Student: How does a nanobody grip a site made largely of strands, where exposed aromatic rings lie among charged side chains? The target is a DUF3060 domain-containing protein from Mycobacterium.

Target sequence: MKLDGDNNTYTITGHCRRLEVFGSANRVTVDSADTISVFGDDNALIYHSGSPTINKTGNNNAVSQRSNAR

Starting nanobody: QVQLVESGGGSVQAGGSLRLSCAASGTVSLISHMGWFRQAPGKEREGVAALNVKTGKTYYADSVKGRFTVSLDNAKNTVYLQMNSLKPEDTALYYCAALARIPGTTSSTDHDMYWGQGTQVTVSA

In silico complex, binder last:
Amino acid sequence: MKLDGDNNTYTITGHCRRLEVFGSANRVTVDSADTISVFGDDNALIYHSGSPTINKTGNNNAVSQRSNAR
Amino acid sequence: QVQLVESGGGSVQAGGSLRLSCAASGTVSLISHMGWFRQAPGKEREGVAALNVKTGKTYYADSVKGRFTVSLDNAKNTVYLQMNSLKPEDTALYYCAALARIPGTTSSTDHDMYWGQGTQVTVSA
């Protein structure tokens, strides 16, 4: 899954082998991934489960786990 | 349909400099980003530097900020990585990459990543 844009909100359901986000100020939610890579600034990414490899290129990028709401 | 050809890898002593080049051909008008990744022995592949080809904005991994500079020569469709103050930790196989839109599409999800063959950089203590 490759995303290219700025100031977007992406919601990805299911498992993504490689999630790659290019751009700035994006908010991304994914259920699970093997690899999460971010290229840009001020992105916030949430994954619900798993232990992805996380790669950040740029400034102020946050990638964190949050359980699904009940 | 993007082809990437890398050059400039080699061996250098710590504190030295190298410049990598990556020439793009094919559907280059569809490229939105170009950049560099690396994979060191026993480590996962990581992003090093990237450039938005439309805005010229550059992004760097924390481990290379202030030492590496990515740049683009639009006339030659060539991206460069200037690596200064090299450290043994920079030893890795370096890959050029390009993100390009799939022809005939406009969605932010309709992109493919293209990779070069990789070029080895070795930094001796």
């Amino acid at each position: 899954m490759k995303l290219d844009g700025d100031n977007n909100t992406y919601t990805i359901t299911g498992h993504c082998r490689r999630l790659e986000v290019f751009g700035s100020a994006n908010r991304v939610t994914v259920d699970s991934a093997d690899t999460i890579s971010v290229f840009g600034d001020d992105n916030a990414l949430i994954y619900h489960s798993g232990s992805p490899t996380i790669n950040k290129t740029g400034n102020n990028n946050a990638v964190s786990q949050r359980s699904n709401a009940r | 349909q993007v082809q990437l050809v890398e050059s400039g890898g080699g061996s250098v002593q710590a504190g030295g400099s190298l410049r990598l080049s990556c020439a793009a051909s094919g559907t280059v008008s569809l490229i939105s980003h170009m950049g560099w990744f690396r994979q060191a022995p026993g480590k996962e592949r990581e992003g090093v530097a990237a450039l938005n080809v439309k805005t010229g904005k550059t992004y760097y991994a924390d481990s290379v900020k202030g030492r590496f500079t990515v740049s683009l020569d639009n006339a030659k469709n060539t991206v460069y990585l200037q690596m200064n103050s090299l450290k043994p930790e920079d030893t890795a196989l370096y890959y050029c990459a390009a993100l390009a839109r799939i022809p005939g599409t406009t969605s932010s999800t309709d992109h493919d990543m293209y990779w070069g063959q990789g070029t080895q950089v070795t930094v001796s203590a």

Tutor: It has to cover greasy surface while giving partners to any charges it buries. All the structures here are predictions, and the binding outcomes are computed from them, not measured. Numbering is sequential along each chain, without an antibody scheme, and each round is compared with the parent, the best design so far.

Student: We begin with Leu99Asn in CDR3. The leucine lies against the target's Lys2, Asp4 and Phe22. What happens?

Tutor: Predicted affinity falls, and the variant has no reliable placement. A polar amide is probably a poor substitute for leucine beside an aromatic ring.

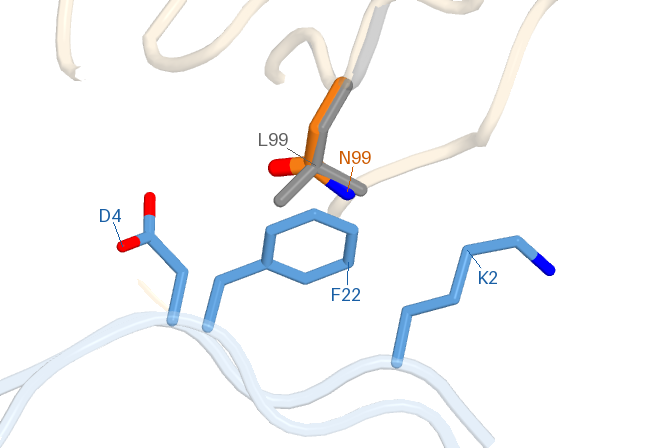
Leu99Asn is laid onto the parent's pose, with the old side chain gray, the new one orange, and target Lys2, Asp4 and Phe22 blue. Each close-up shows one of several predicted models, with close polar atoms joined by dashes; the text counts only contacts that most of the models share.

Student: In CDR1, Ser32 hydrogen-bonds to target Asp4. What about Ser32Asp?

Tutor: That is computed to be unfavorable. No dependable pose emerges, but repulsion between two neighboring carboxylates is a likely cause.

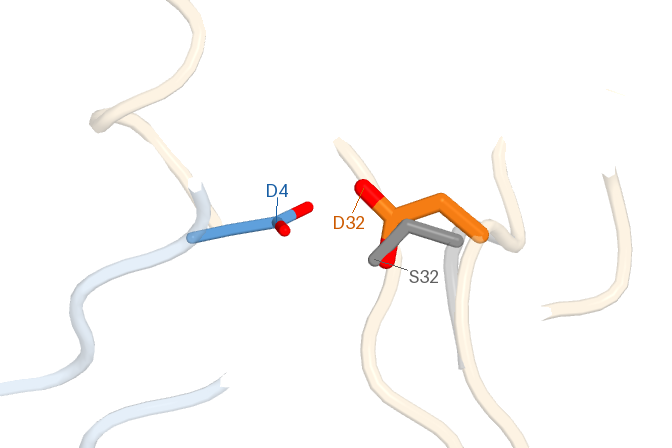
Ser32Asp is overlaid on the parent's pose beside target Asp4.

Student: And Leu99Tyr, at the leucine touching target Lys2, Asp4 and Phe22?

Tutor: It scores below the parent. Its docking is uncertain, so I can only infer that the rigid ring fits poorly in leucine's space.

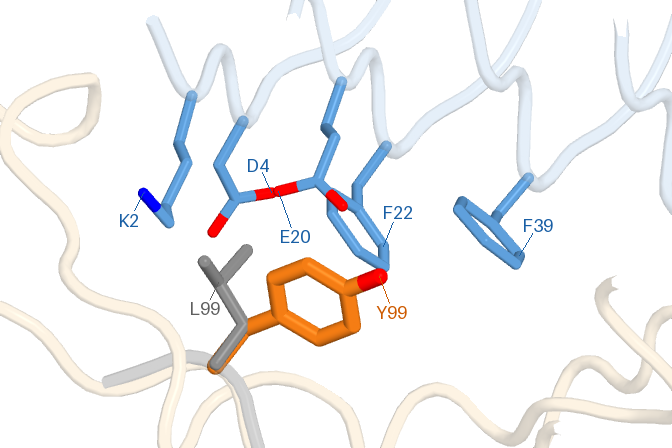
Leu99Tyr is overlaid on the parent's pose near target Lys2, Asp4, Glu20, Phe22 and Phe39.

Student: Val28Thr alters a CDR1 residue with no lasting target contact. Does it matter?

Tutor: Predicted affinity is about the same, so valine stays. Threonine makes no stable contact either. Elsewhere, binder Ser108 gains a hydrogen bond to target Tyr10, without evident benefit.

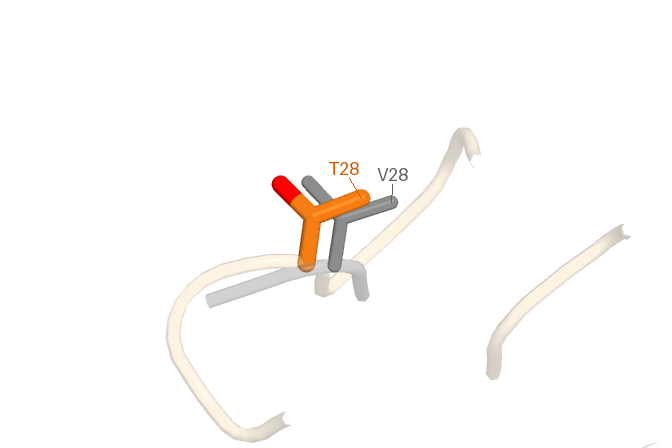
Val28Thr is shown with no target residue close enough to draw.

Student: His33 in CDR1 rests against target Phe22. How does His33Leu fare?

Tutor: It is predicted to weaken binding, and leaves the pose in doubt. Perhaps this spot prefers a flat ring or a hydrogen-bond donor, and leucine offers neither.

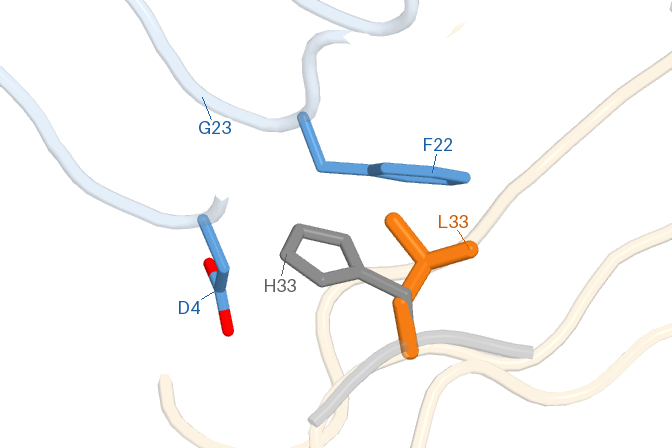
His33Leu is overlaid on the parent's pose by target Asp4, Phe22 and Gly23.

Student: What does Asp112Trp do? That CDR3 aspartate only grazes target Lys2.

Tutor: It scores level with the parent and is not kept. Tryptophan also just brushes that lysine, so its extra surface seems to go unused.

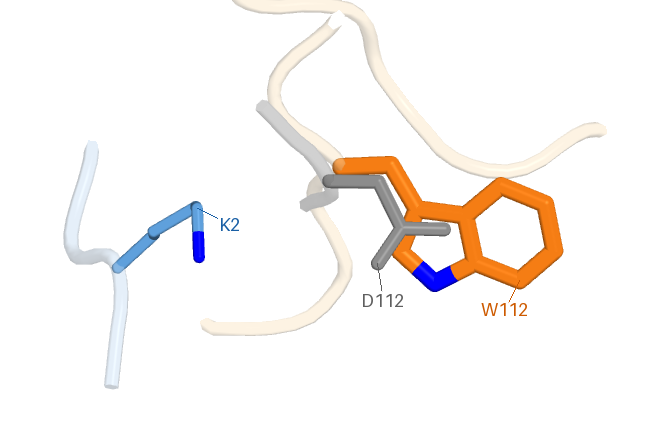
Asp112Trp is shown beside target Lys2.

Student: Tyr59 in CDR2 spreads over target Phe39, Gly40, Asp41, Thr57 and Gly58. What follows from Tyr59Thr?

Tutor: The change is expected to reduce affinity, and no trustworthy arrangement is found. Glycines leave backbone exposed for a broad ring to lie on, and threonine is probably too short to cover it.

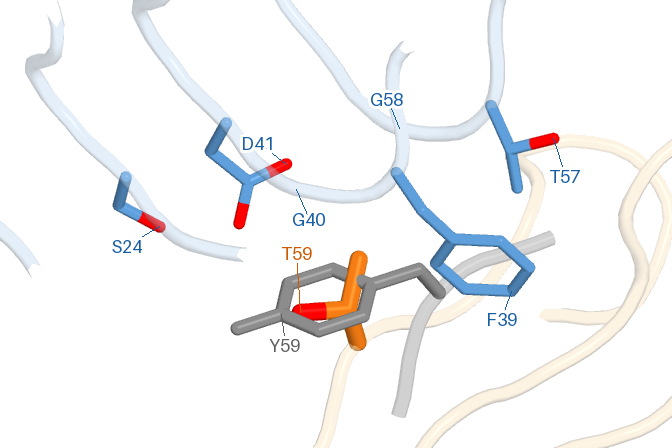
Tyr59Thr is shown with target Phe39, Gly40, Asp41, Thr57 and Gly58.

Student: Next is Thr109Ser in CDR3, where threonine contacts target Met1 and Leu3.

Tutor: Predicted affinity rises, and this becomes the parent. Serine only skims target Lys2 and Leu3, but binder Ser108 gains another hydrogen bond to the backbone of target Asp4. Losing a methyl group may let the loop settle better against that strand.

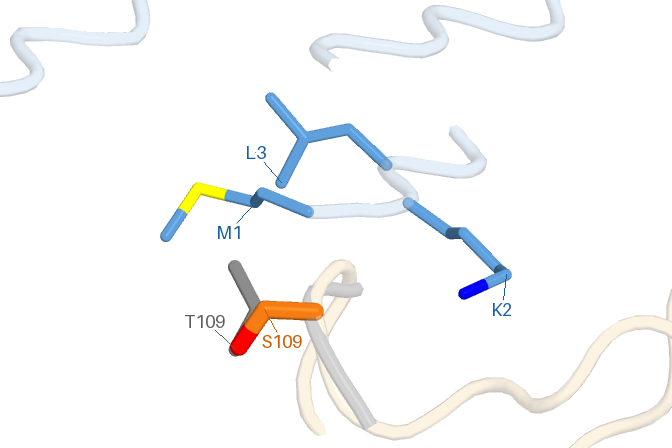
Thr109Ser is shown with target Met1, Lys2 and Leu3.

Student: On this parent, Leu99 still meets target Lys2, Asp4 and Phe22. What of Leu99Phe?

Tutor: It scores far below the parent, with no convincing pose. Since asparagine and tyrosine also lose ground, the position seems to need both leucine's nonpolar character and its compact, branched shape.

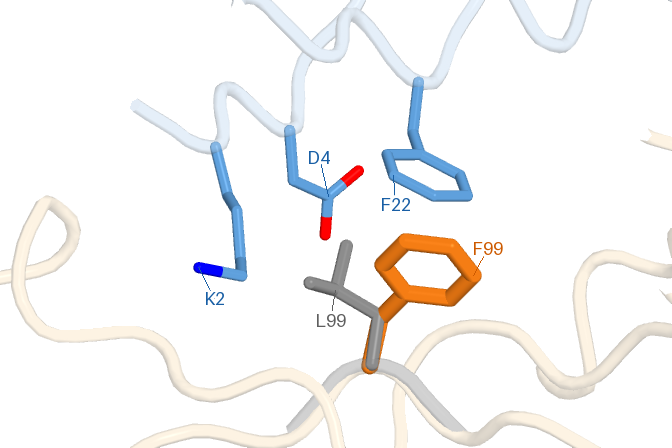
Leu99Phe is overlaid on the parent's pose among target Lys2, Asp4 and Phe22.

Student: Now Tyr59Asn comes with Leu99Tyr. The old residues cover the target patches around Gly40 and Phe22, respectively.

Tutor: The pair is computed to be strongly unfavorable, and the binder cannot be placed with confidence. Both patches may be disturbed, though the share due to Tyr59Asn is not isolated.

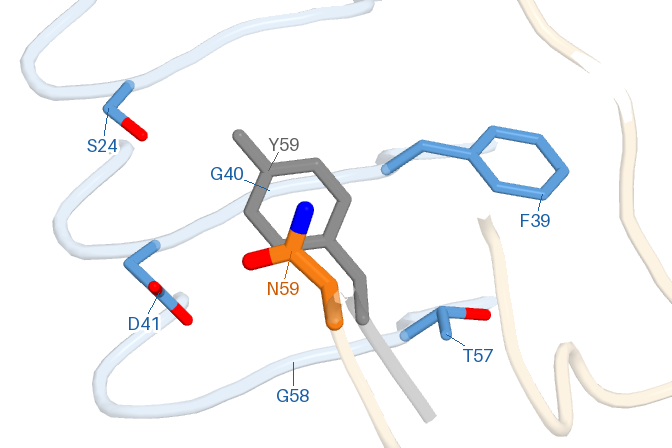
Tyr59Asn is shown with target Phe39, Gly40, Asp41, Thr57 and Gly58.

Student: What about His33Tyr with His111Tyr? His33 touches target Phe22, while His111 in CDR3 lies against target Asp4 and hydrogen-bonds to it.

Tutor: Predicted affinity falls sharply, and the geometry is unresolved. The longer tyrosines might crowd the site or misplace their donor groups, but neither can be blamed alone.

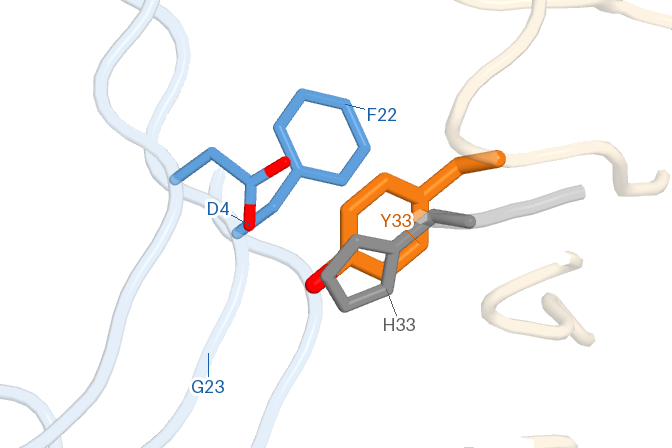
His33Tyr is shown with target Asp4, Phe22 and Gly23.

Student: Then Ser108Lys, in CDR3. Serine touches target Tyr10, pairs backbone to backbone with target Asp4, and has that further bond to its backbone.

Tutor: This is predicted to weaken binding. Lysine keeps the backbone pairing and the tyrosine contact but loses the further bond, which suggests that serine's small hydroxyl is useful here.

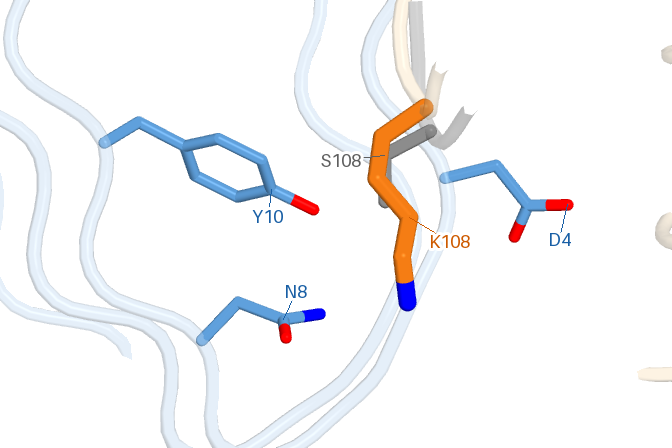
Ser108Lys is shown with target Asp4, Asn8 and Tyr10.

Student: How does His33Trp do, replacing the histidine against target Phe22?

Tutor: It scores far above the parent and takes its place. Tryptophan hydrogen-bonds to target Asp4 and contacts target Phe22, Gly23 and Phe39. Indole plausibly suits this mixed surface by joining a broad aromatic face to an NH donor. The gain comes although binder Lys57 loses its salt bridge to target Asp41, and binder Arg45 now sits near the like-charged target Arg18.

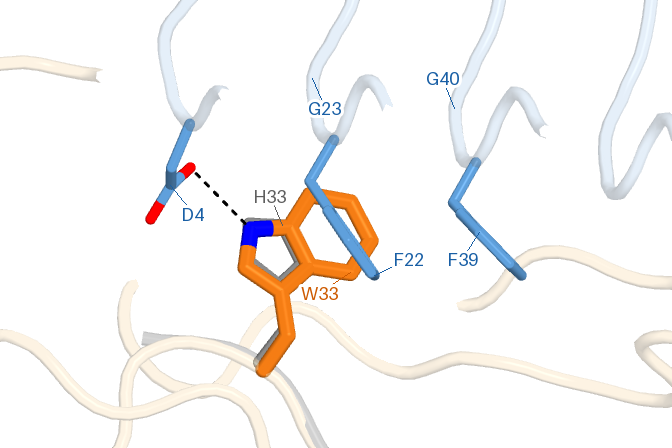
His33Trp is shown with target Asp4, Phe22, Gly23 and Phe39.

Student: Ser32Arg and Ala50Met arrive together. The serine hydrogen-bonds to target Asp4, and the alanine, in CDR2, touches target Phe39.

Tutor: Together they are expected to enhance affinity, and both carry forward. Arginine forms a salt bridge with target Asp4, while methionine reaches both target Phe22 and Phe39. Binder Trp33 gives up its contact with target Phe39, and binder Ser108 loses a hydrogen bond to target Tyr10. Charge pairing, fuller nonpolar packing or both could explain the gain.

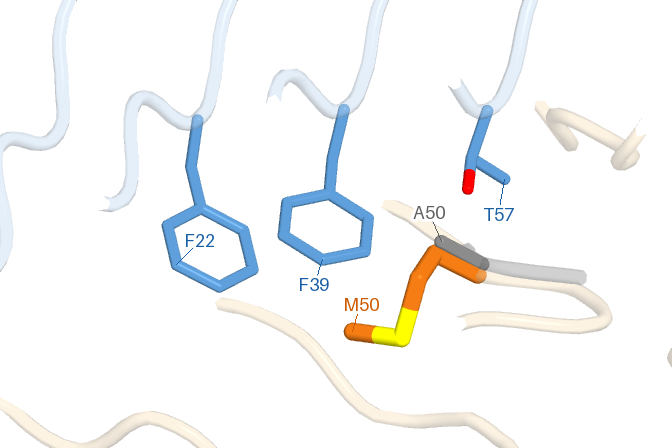
Ala50Met is shown with target Phe22, Phe39 and Thr57.

Student: His111Ile replaces a histidine that touches and hydrogen-bonds to target Asp4. What is the result?

Tutor: Predicted affinity is essentially unchanged, and the parent stays. Isoleucine contacts target Lys2 instead, binder Leu99 loses that contact, and binder Ser108 loses its bonds to target Asp4. The contacts don't explain why those losses cost so little.

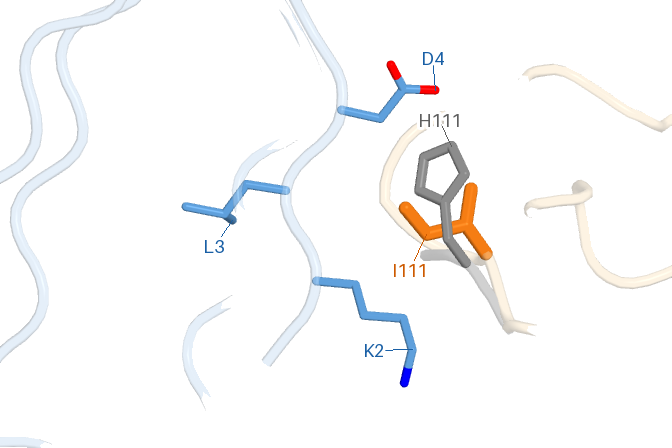
His111Ile is shown with target Lys2, Leu3 and Asp4.

Student: And Met50Phe with Ser108Gln? Methionine spans target Phe22 and Phe39, and serine bonds to the backbone of target Asp4 while touching target Tyr10.

Tutor: The combination scores below the parent. Phenylalanine touches the same rings as methionine. Glutamine keeps the backbone pairing and leans on target Asp4 and Tyr10, but lacks serine's additional bond. That echoes Ser108Lys, although Met50Phe may contribute too.

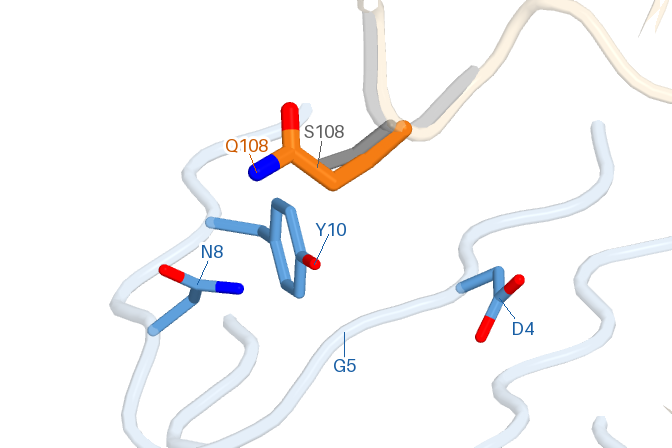
Ser108Gln is shown with target Asp4, Gly5, Asn8 and Tyr10.

Student: Trp33 now bonds to target Asp4 and covers target Phe22 and Gly23. What does Trp33Ile do?

Tutor: It is predicted to weaken binding greatly, with no settled pose. Like leucine earlier, isoleucine has neither ring nor donor, so greasiness alone appears insufficient.

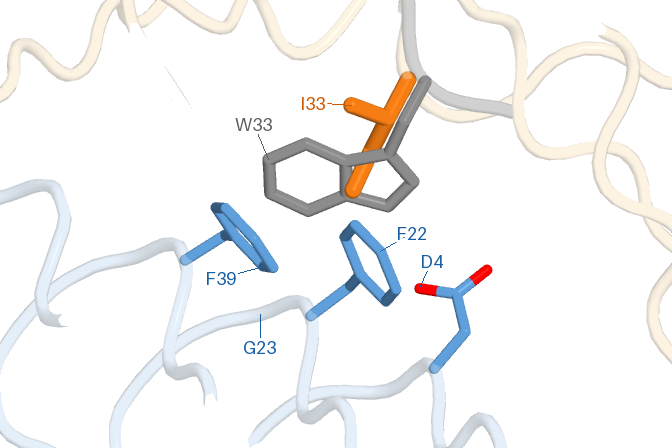
Trp33Ile is shown with target Asp4, Phe22, Gly23 and Phe39.

Student: What about Arg32Lys, where arginine has its salt bridge to target Asp4?

Tutor: It is computed to be about neutral, so arginine remains. Lysine hardly reaches that aspartate, and binder His111 loses its hydrogen bond to it. Binder Lys57 regains its salt bridge to target Asp41, which may compensate.

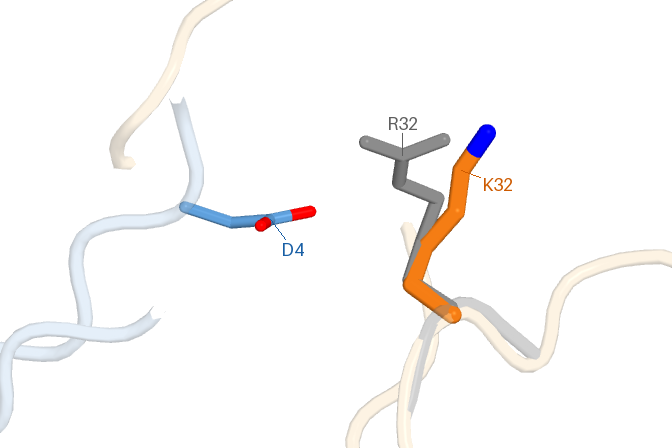
Arg32Lys is shown beside target Asp4.

Student: And Trp33His, at the tryptophan engaging target Asp4, Phe22 and Gly23?

Tutor: Predicted affinity falls. Histidine still bonds to target Asp4 and touches target Phe22, but misses target Gly23, and binder Ser108 loses its additional bond to the target backbone. Tryptophan's advantage therefore probably involves its larger face.

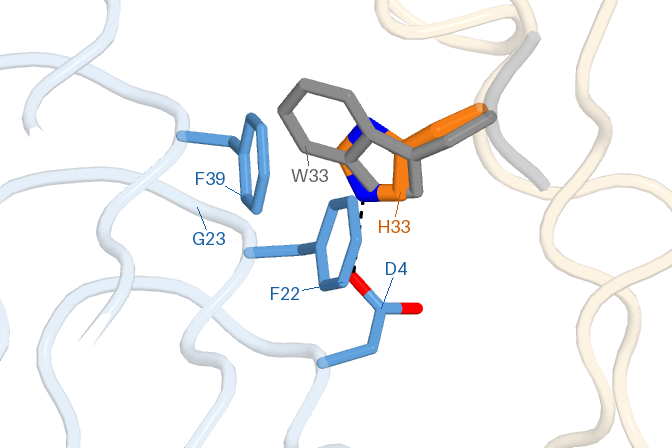
Trp33His is shown with target Asp4, Phe22, Gly23 and Phe39.

Student: Which design comes out best overall?

Tutor: The one carrying Ser32Arg, His33Trp, Ala50Met and Thr109Ser. It scores far above the start, and its interface is predicted with confidence.

Final sequence: QVQLVESGGGSVQAGGSLRLSCAASGTVSLIRWMGWFRQAPGKEREGVAMLNVKTGKTYYADSVKGRFTVSLDNAKNTVYLQMNSLKPEDTALYYCAALARIPGTTSSSDHDMYWGQGTQVTVSA

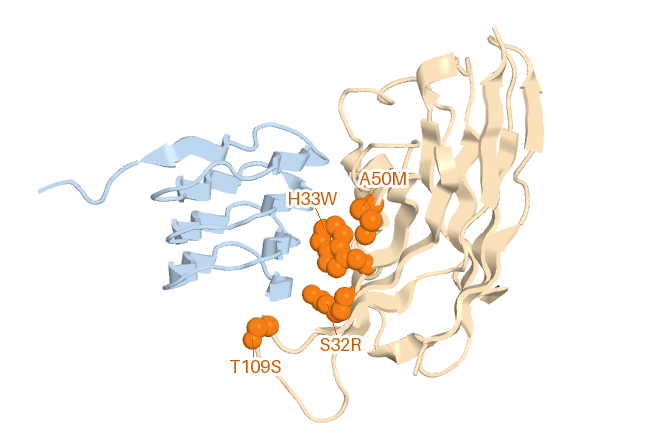
The final complex shows the target in pale blue and the binder in pale orange, with side chains that differ from the start as orange spheres.

Student: So what does this target want from a binder?

Tutor: The predictions favor covering target Phe22 and Phe39 while offering polar partners to target Asp4. On the binder, that means tryptophan at 33, for its broad face and donor, and leucine at 99. Arginine at 32 and methionine at 50 are favored as a pair, with lysine about as good at 32. Small serines at 108 and 109 appear to help CDR3 lie along the target strand, and Tyr59 covers the patch around target Gly40 and Gly58. Binder Phe37, Tyr60, Lys65 and Met113 also make contacts but are untested, while positions 28, 111 and 112 each tolerate a substitution.

The predictions argue against a negative charge at 32, aliphatic side chains at 33, small polar ones at 59, aromatic rings or asparagine at 99, and long side chains such as lysine at 108.